Interviewer: The target is a bacterial PemK/MazF family toxin from a type II toxin-antitoxin system.

Target sequence: MPSATFEPGTLVVVPFPFTDSATTKRRPAVVLSSAAFNSTNGHVILAMITTAKHSSWTGDMPIRDWKKCGLPQPCIVRPKVFTLDLRFVERALGKLTPRDAIAFRSVINDTVMNHWSGN

Starting binder: NLMNKKERKDYEDFVKNVRNFLKETGLEKKLAPEFKELEAALGETVDVAIEESTDIYIAVMGLATDKEAATFKKITASYWDAVEKILEEQAAAN

Predicted structure:
């Protein structure tokens, strides 16, 4: 069965180094980039997920349907964005529900896109 | 601290099932350095961290085969469904 989907809103496990430790720690993340971008470039754009207990950024978005999307406890999507080679994506966990995907789009718009002018 | 006997048994069964799973799959050995570091960072045993931390769940889901991940998801989902039901009942009683 297909385990890894590269569609936006997919939750995945990725390795992520932390500056306060010599170890690489696996983290959940959500795919932001389109399937076309991912397949063409061999890379994926992600936003980090962490537990709700560790929510500390403005723009952290609580995942209302965390259980349905394959997380074991309440989590948030943080607008901590990074790009990763697809070969490092270890497993798909699930997918954001439509209402959580819409909510995170609003976070990105408020944080980034609404401040970006085409004029 | 104030768990009733059933809740305590459910917790103990859960931790035992996770430990047996990690041994049978060989993931215990692969995760041993991470568990040691996690215990140091948390100040608690891995058994408590298994219940309270996504870090262990995510580490297993990253390293496991598809079959192992499906099994682990069932083990954790069964326990977390029971905990969620208790929390829902407590919230409704307010």
């Amino acid at each position: 069965m297909p385990s890894a989907t590269f569609e936006p809103g997919t939750l995945v496990v990725v390795p992520f180094p932390f500056t306060d430790s010599a170890t690489t720690k696996r983290r959940p993340a959500v795919v932001l980039s389109s399937a076309a971008f991912n397949s063409t470039n061999g890379h994926v754009i992600l936003a980090m997920i962490t537990t709700a207990k560790h929510s500390s950024w403005t723009g952290d978005m609580p995942i209302r349907d965390w259980k349905k999307c394959g997380l074991p406890q309440p989590c948030i999507v943080r607008p901590k964005v990074f790009t990763l080679d697809l070969r490092f994506v270890e497993r798909a966990l699930g997918k954001l529900t439509p209402r959580d995907a819409i909510a995170f789009r609003s976070v990105i718009n408020d944080t980034v896109m609404n401040h970006w002018s085409g004029n | 601290n104030l768990m009733n006997k059933k809740e305590r048994k459910d917790y103990e069964d859960f931790v035992k099932n996770v430990r047996n799973f990690l041994k049978e799959t060989g993931l215990e050995k692969k995760l041993a350095p991470e568990f040691k570091e996690l215990e140091a960072a948390l100040g608690e045993t891995v058994d408590v961290a298994i219940e309270e931390s996504t870090d262990i769940y995510i580490a297993v889901m990253g390293l496991a085969t598809d079959k192992e991940a499906a099994t682990f998801k069932k083990i954790t989902a069964s326990y977390w469904d029971a905990v969620e039901k208790i929390l829902e009942e407590q919230a409704a009683a307010n």

Designer: All structures and binding changes here come from computational prediction, not measurement.

Interviewer: The binder's Asp66 forms a salt bridge with target Arg91. Is D66P expected to raise or lower affinity?

Designer: It is expected to lower it, and no reliable pose emerges. Proline removes the charge and a backbone NH, and either loss could matter.

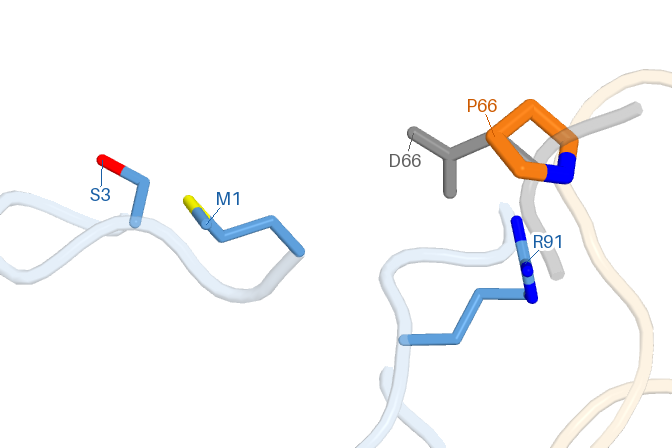
D66P near target Met1, Ser3 and Arg91, with the old side chain gray, the new one orange and target residues blue. These views use one predicted model apiece and draw its polar contacts as dashes; the text counts only contacts that most of the models share.

Interviewer: Binder Ile58 rests against target Val13, Arg26, Arg27 and Pro28. Is I58V a gain, loss or wash?

Designer: A predicted wash, so the baseline stays. Valine reaches the same four residues, suggesting that isoleucine's extra carbon adds little.

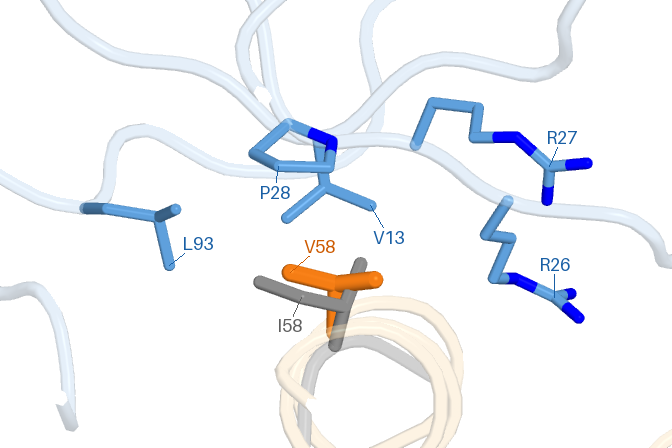
I58V with target Val13, Arg26, Arg27 and Pro28.

Interviewer: Binder Ala69 lies against target Arg91. Would A69L outcompete the baseline?

Designer: No, it is predicted to lose, and its placement is uncertain. Leucine may be too bulky so close to that arginine.

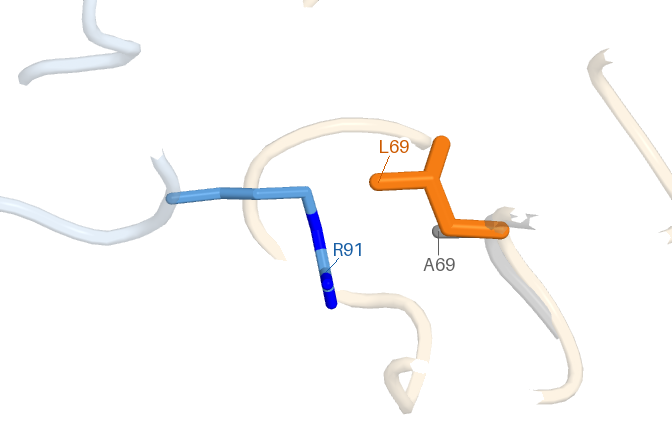
A69L overlaid on the baseline's pose, beside target Arg91.

Interviewer: Binder Tyr57 leans on target Pro72. Does the Y57Q mutant hold on more tightly?

Designer: Seemingly not; its modelled grip loosens, with no dependable pose. Aromatic rings stack well on proline, and glutamine probably cannot replace that flat surface.

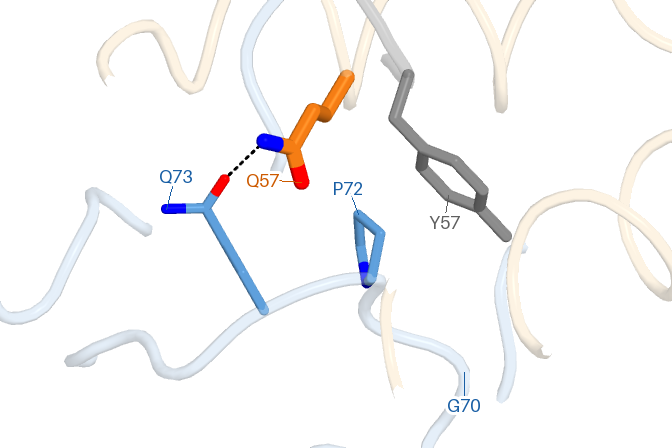
Y57Q with target Gly70, Pro72 and Gln73.

Interviewer: Binder Leu63 sits against target Arg26. What is your verdict on L63E: help, hindrance or neither?

Designer: A large predicted help, and it becomes the baseline. Glutamate keeps the packing and adds a salt bridge to Arg26, which likely outweighs the like charge of nearby target Glu90. Elsewhere, binder Asp47 pairs with target Lys53 and binder Glu84 meets target Trp66, though binder Thr54 and Met61 lose some packing.

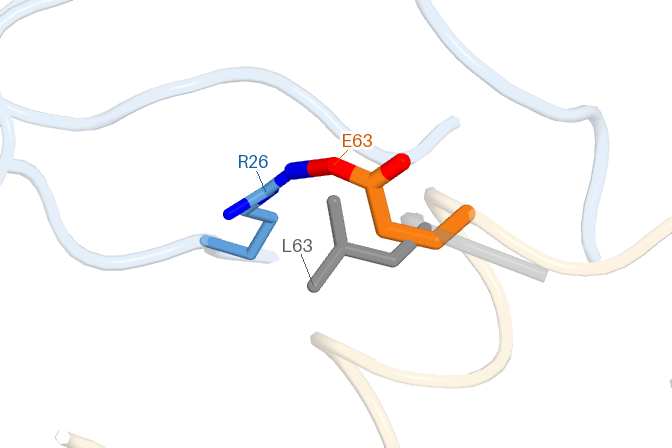
L63E beside target Arg26.

Interviewer: Binder Glu51 only grazes target His54. Should E51D enhance or reduce affinity?

Designer: The prediction is a sharp reduction. Asp51 bridges to target Lys53, but that lysine loses its bonds to binder Asp47 and Gln90. The new pairing may come at the expense of better ones.

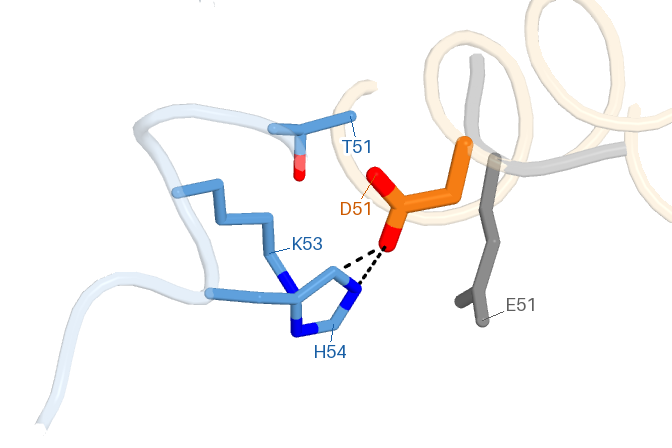
E51D with target Thr51, Lys53 and His54.

Interviewer: Binder Gly62 brushes target Val13, Glu90 and Arg91, while binder Thr65 hydrogen-bonds to Arg91 through a backbone contact. Is G62A+T65S a gain, loss or wash?

Designer: A computed wash, and neither is kept. Ala62 packs against target Arg26 and Glu90, while Ser65 hardly reaches Arg91. The effects may cancel, or both may be small.

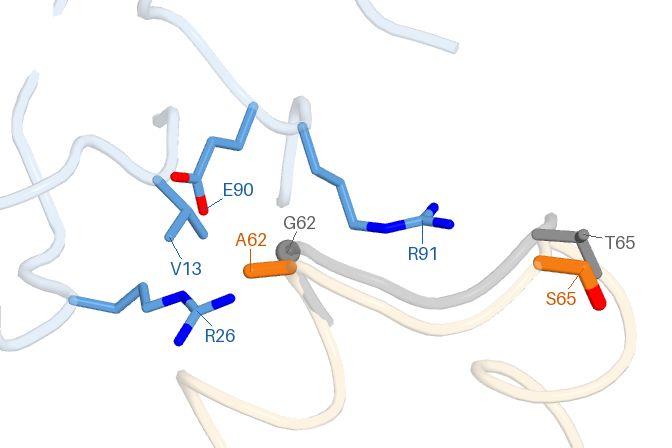
G62A+T65S with target Val13, Arg26, Glu90 and Arg91.

Interviewer: Binder Ala64, in a loop, also has a backbone hydrogen bond with target Arg91. Would A64G beat the baseline?

Designer: No, it is predicted to lose badly. That bond survives, so local contacts don't explain it. Glycine may loosen the loop and shift the binder, which would fit the loss of the distant bridge to target Lys53.

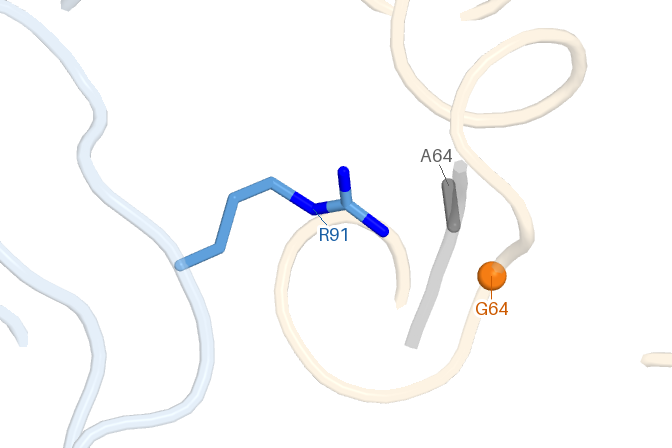
A64G beside target Arg91.

Interviewer: Binder Leu31 skims target Arg26, and binder Glu51 skims target His54. Does L31I+E51F grip more tightly?

Designer: Its modelled grip is far weaker, without a trustworthy pose. Isoleucine could disturb the binder's own packing, or phenylalanine could suit that polar patch poorly; the pair can't be separated.

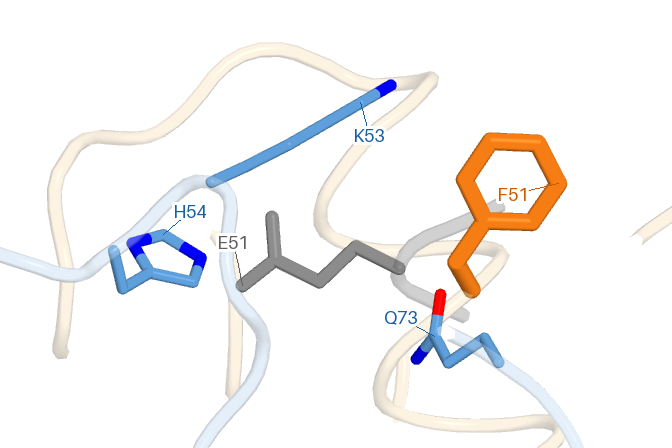
E51F with target Lys53, His54 and Gln73.

Interviewer: Binder Met61 packs against target Leu93 and has a backbone hydrogen bond with target Arg91, the partner of binder Asp66. Does M61G+D66E help, hinder or neither?

Designer: It is predicted to hinder greatly, and the pose is unresolved. Glycine removes a hydrophobic side chain and tends to weaken helices, while the longer acid may misalign the salt bridge. Either could be responsible.

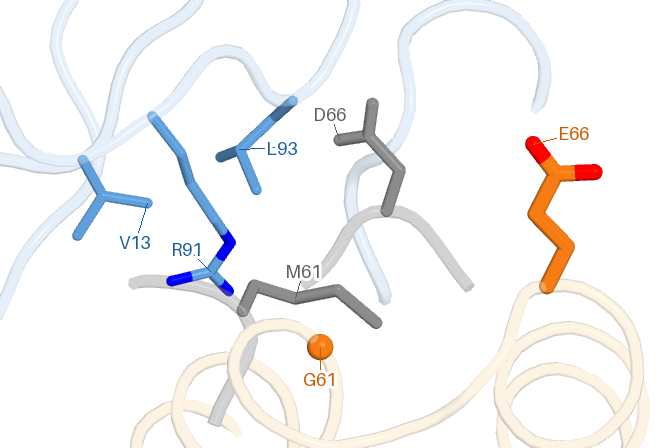
M61G+D66E with target Val13, Arg91 and Leu93.

Interviewer: Binder Ile50 makes only glancing contact with target Gln73. Is I50K expected to raise or lower affinity?

Designer: To lower it greatly, in the model. Lys50 gains a backbone hydrogen bond with Gln73, but binder Leu87 leaves that residue and binder Gln90 leaves target Lys53. Isoleucine may help hold the binder's helices in position.

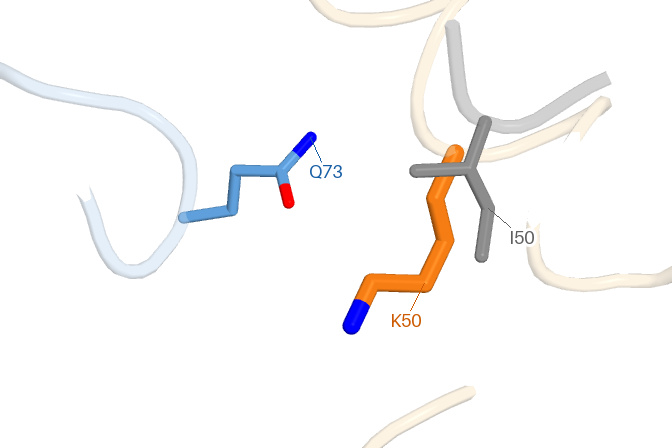
I50K beside target Gln73.

Interviewer: Binder Ile58 occupies the patch around target Pro28, and binder Glu84 touches target Trp66 and pairs with target Lys67. Is I58M+E84K a gain, loss or wash?

Designer: A heavy predicted loss, with no convincing pose. Facing one lysine with another is an obvious suspect, but methionine could contribute too.

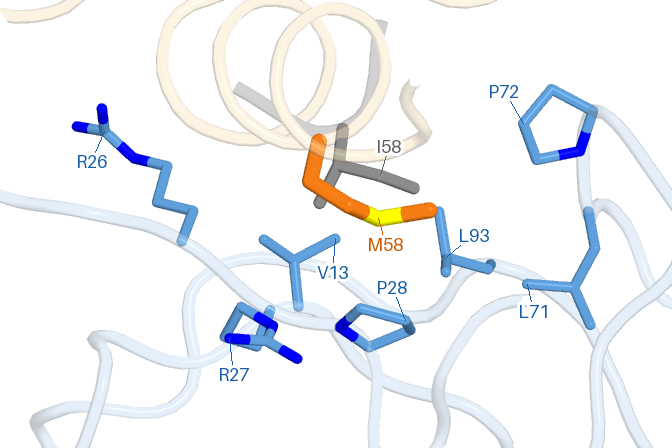
I58M with target Val13, Arg26, Pro28, Leu71 and Leu93.

Interviewer: Take binder Ile58, on that same patch, and binder Thr65, bonded to target Arg91. Would I58Q+T65E outcompete the baseline?

Designer: No, it is expected to lose. Gln58 retains only target Arg26 and Pro28, and Glu65 scarcely meets Arg91 despite its opposite charge. A polar group on a hydrophobic patch and the lost hydrogen bond are both plausible costs.

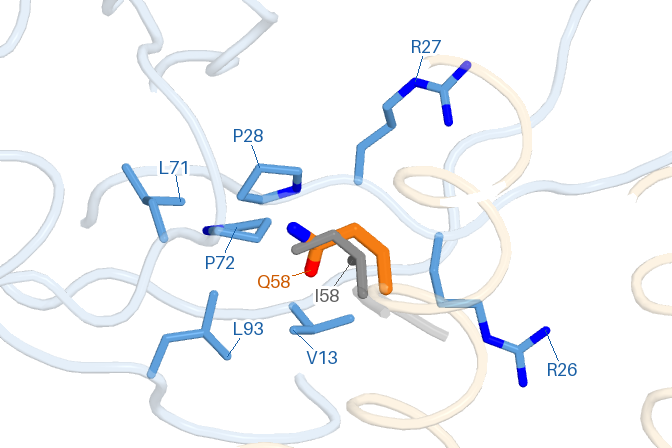
I58Q with target Val13, Arg26, Arg27 and Pro28.

Interviewer: Binder Ile50 and Lys73 lightly touch target Gln73 and Leu93, respectively. Does I50F+K73H hold on more tightly?

Designer: Its predicted hold is much looser, and its position is unclear. Such faint contacts explain little. A need for isoleucine's shape would fit both this and I50K, though histidine's share is unknown.

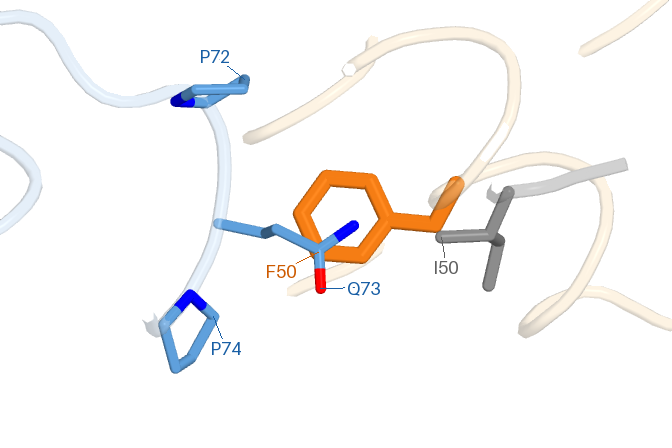
I50F with target Pro72, Gln73 and Pro74.

Interviewer: Back to binder Tyr57, resting on target Pro72. Is Y57N a help, a hindrance or neither?

Designer: A major predicted hindrance, with no credible pose. Like glutamine, asparagine offers an amide in place of a ring, and being shorter it probably covers even less of the proline.

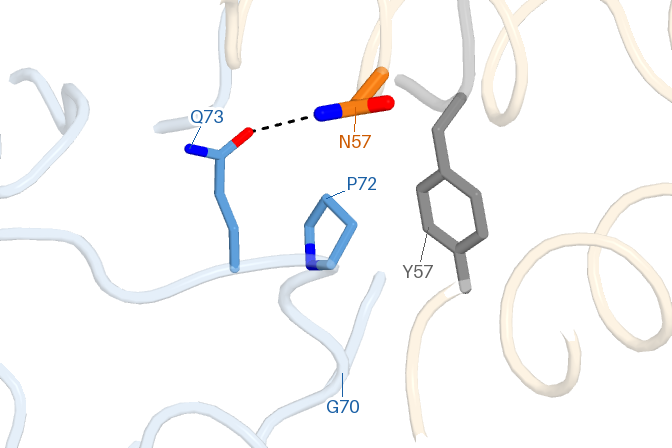
Y57N with target Gly70, Pro72 and Gln73.

Interviewer: Binder Tyr57 covers target Pro72, and binder Ile58 contacts target Val13, Arg26, Arg27 and Pro28. Should Y57W+I58F enhance or reduce affinity?

Designer: It is expected to enhance it, and both mutations join L63E in the baseline. Trp57 spans target Pro72 and Leu93. Phe58 gives up Val13 and Arg27, keeps Arg26 and Pro28, and adds target Leu71, Pro72 and Leu93. Binder Trp80 also reaches target Gln73. The larger rings likely fill this hydrophobic surface more completely.

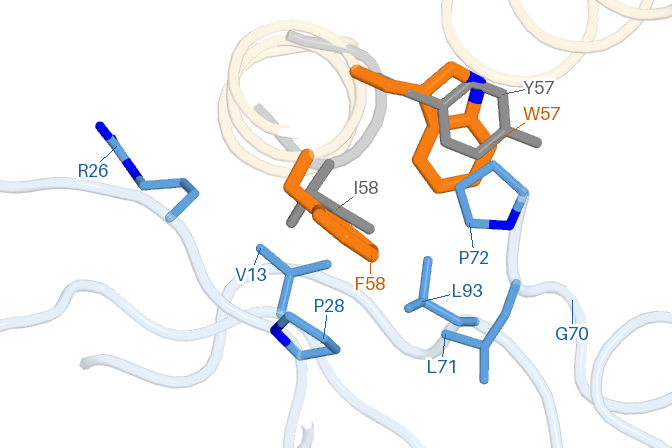
Y57W+I58F with target Arg26, Pro28, Leu71, Pro72 and Leu93.

Interviewer: Binder Trp57 now touches target Pro72 and Leu93. Is reverting it with W57Y a gain, loss or wash?

Designer: A predicted wash, so tryptophan stays. Tyrosine keeps Pro72 and trades Leu93 for a hydrogen bond to the backbone of target Gly70. Either ring seems to serve, which suggests that Phe58 supplies most of the pair's gain.

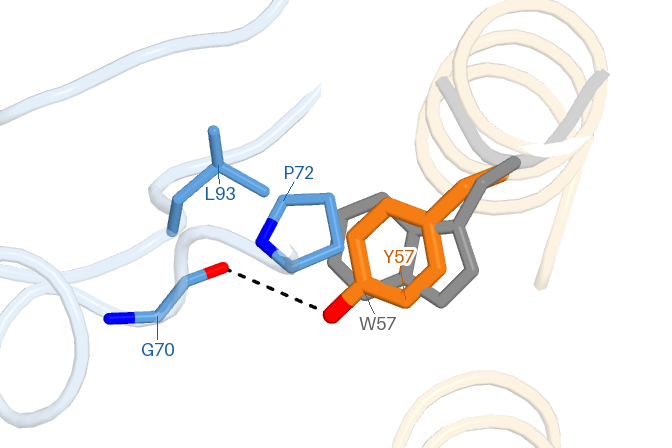
W57Y with target Gly70, Pro72 and Leu93.

Interviewer: Which design comes out best overall?

Designer: The one carrying Y57W+I58F+L63E. It is predicted to bind far better than the starting design, with a confidently modelled interface.

Final binder: NLMNKKERKDYEDFVKNVRNFLKETGLEKKLAPEFKELEAALGETVDVAIEESTDIWFAVMGEATDKEAATFKKITASYWDAVEKILEEQAAAN

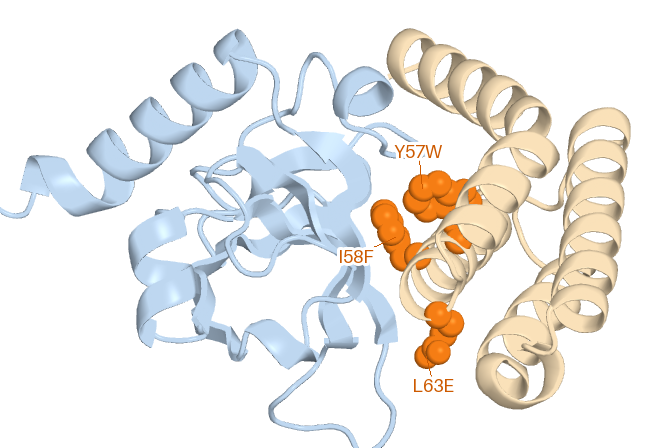
The final complex, with the target pale blue, the binder pale orange and the side chains that differ from the start as orange spheres.

Interviewer: What does this target want from a binder?

Designer: The predictions favor a hydrophobic center ringed by acids. In the center, binder position 57 wants tyrosine or tryptophan on target Pro72, and position 58 does best with phenylalanine among target Pro28, Leu71 and Leu93. Binder Met61 packs alongside, on target Arg91 and Leu93.

Around that, the clearest gain is binder Glu63 facing target Arg26. The modelled interface also pairs binder Asp47 with target Lys53, Asp55 with target Lys25 and Arg27, Asp66 with target Arg91, and Glu84 with target Lys67. Arg91 makes backbone hydrogen bonds with binder residues 61, 64 and 65 as well, so that turn seems worth preserving.

In the binder, the predictions argue against amides at 57, glycine at 64, proline at 66 and bulk at 69. Paired mutations also cast doubt on glutamine at 58, glycine at 61 and lysine at 84. Even lightly touching residues such as binder Ile50 and Glu51 appear best left alone, since a new bond there can come with the loss of several others.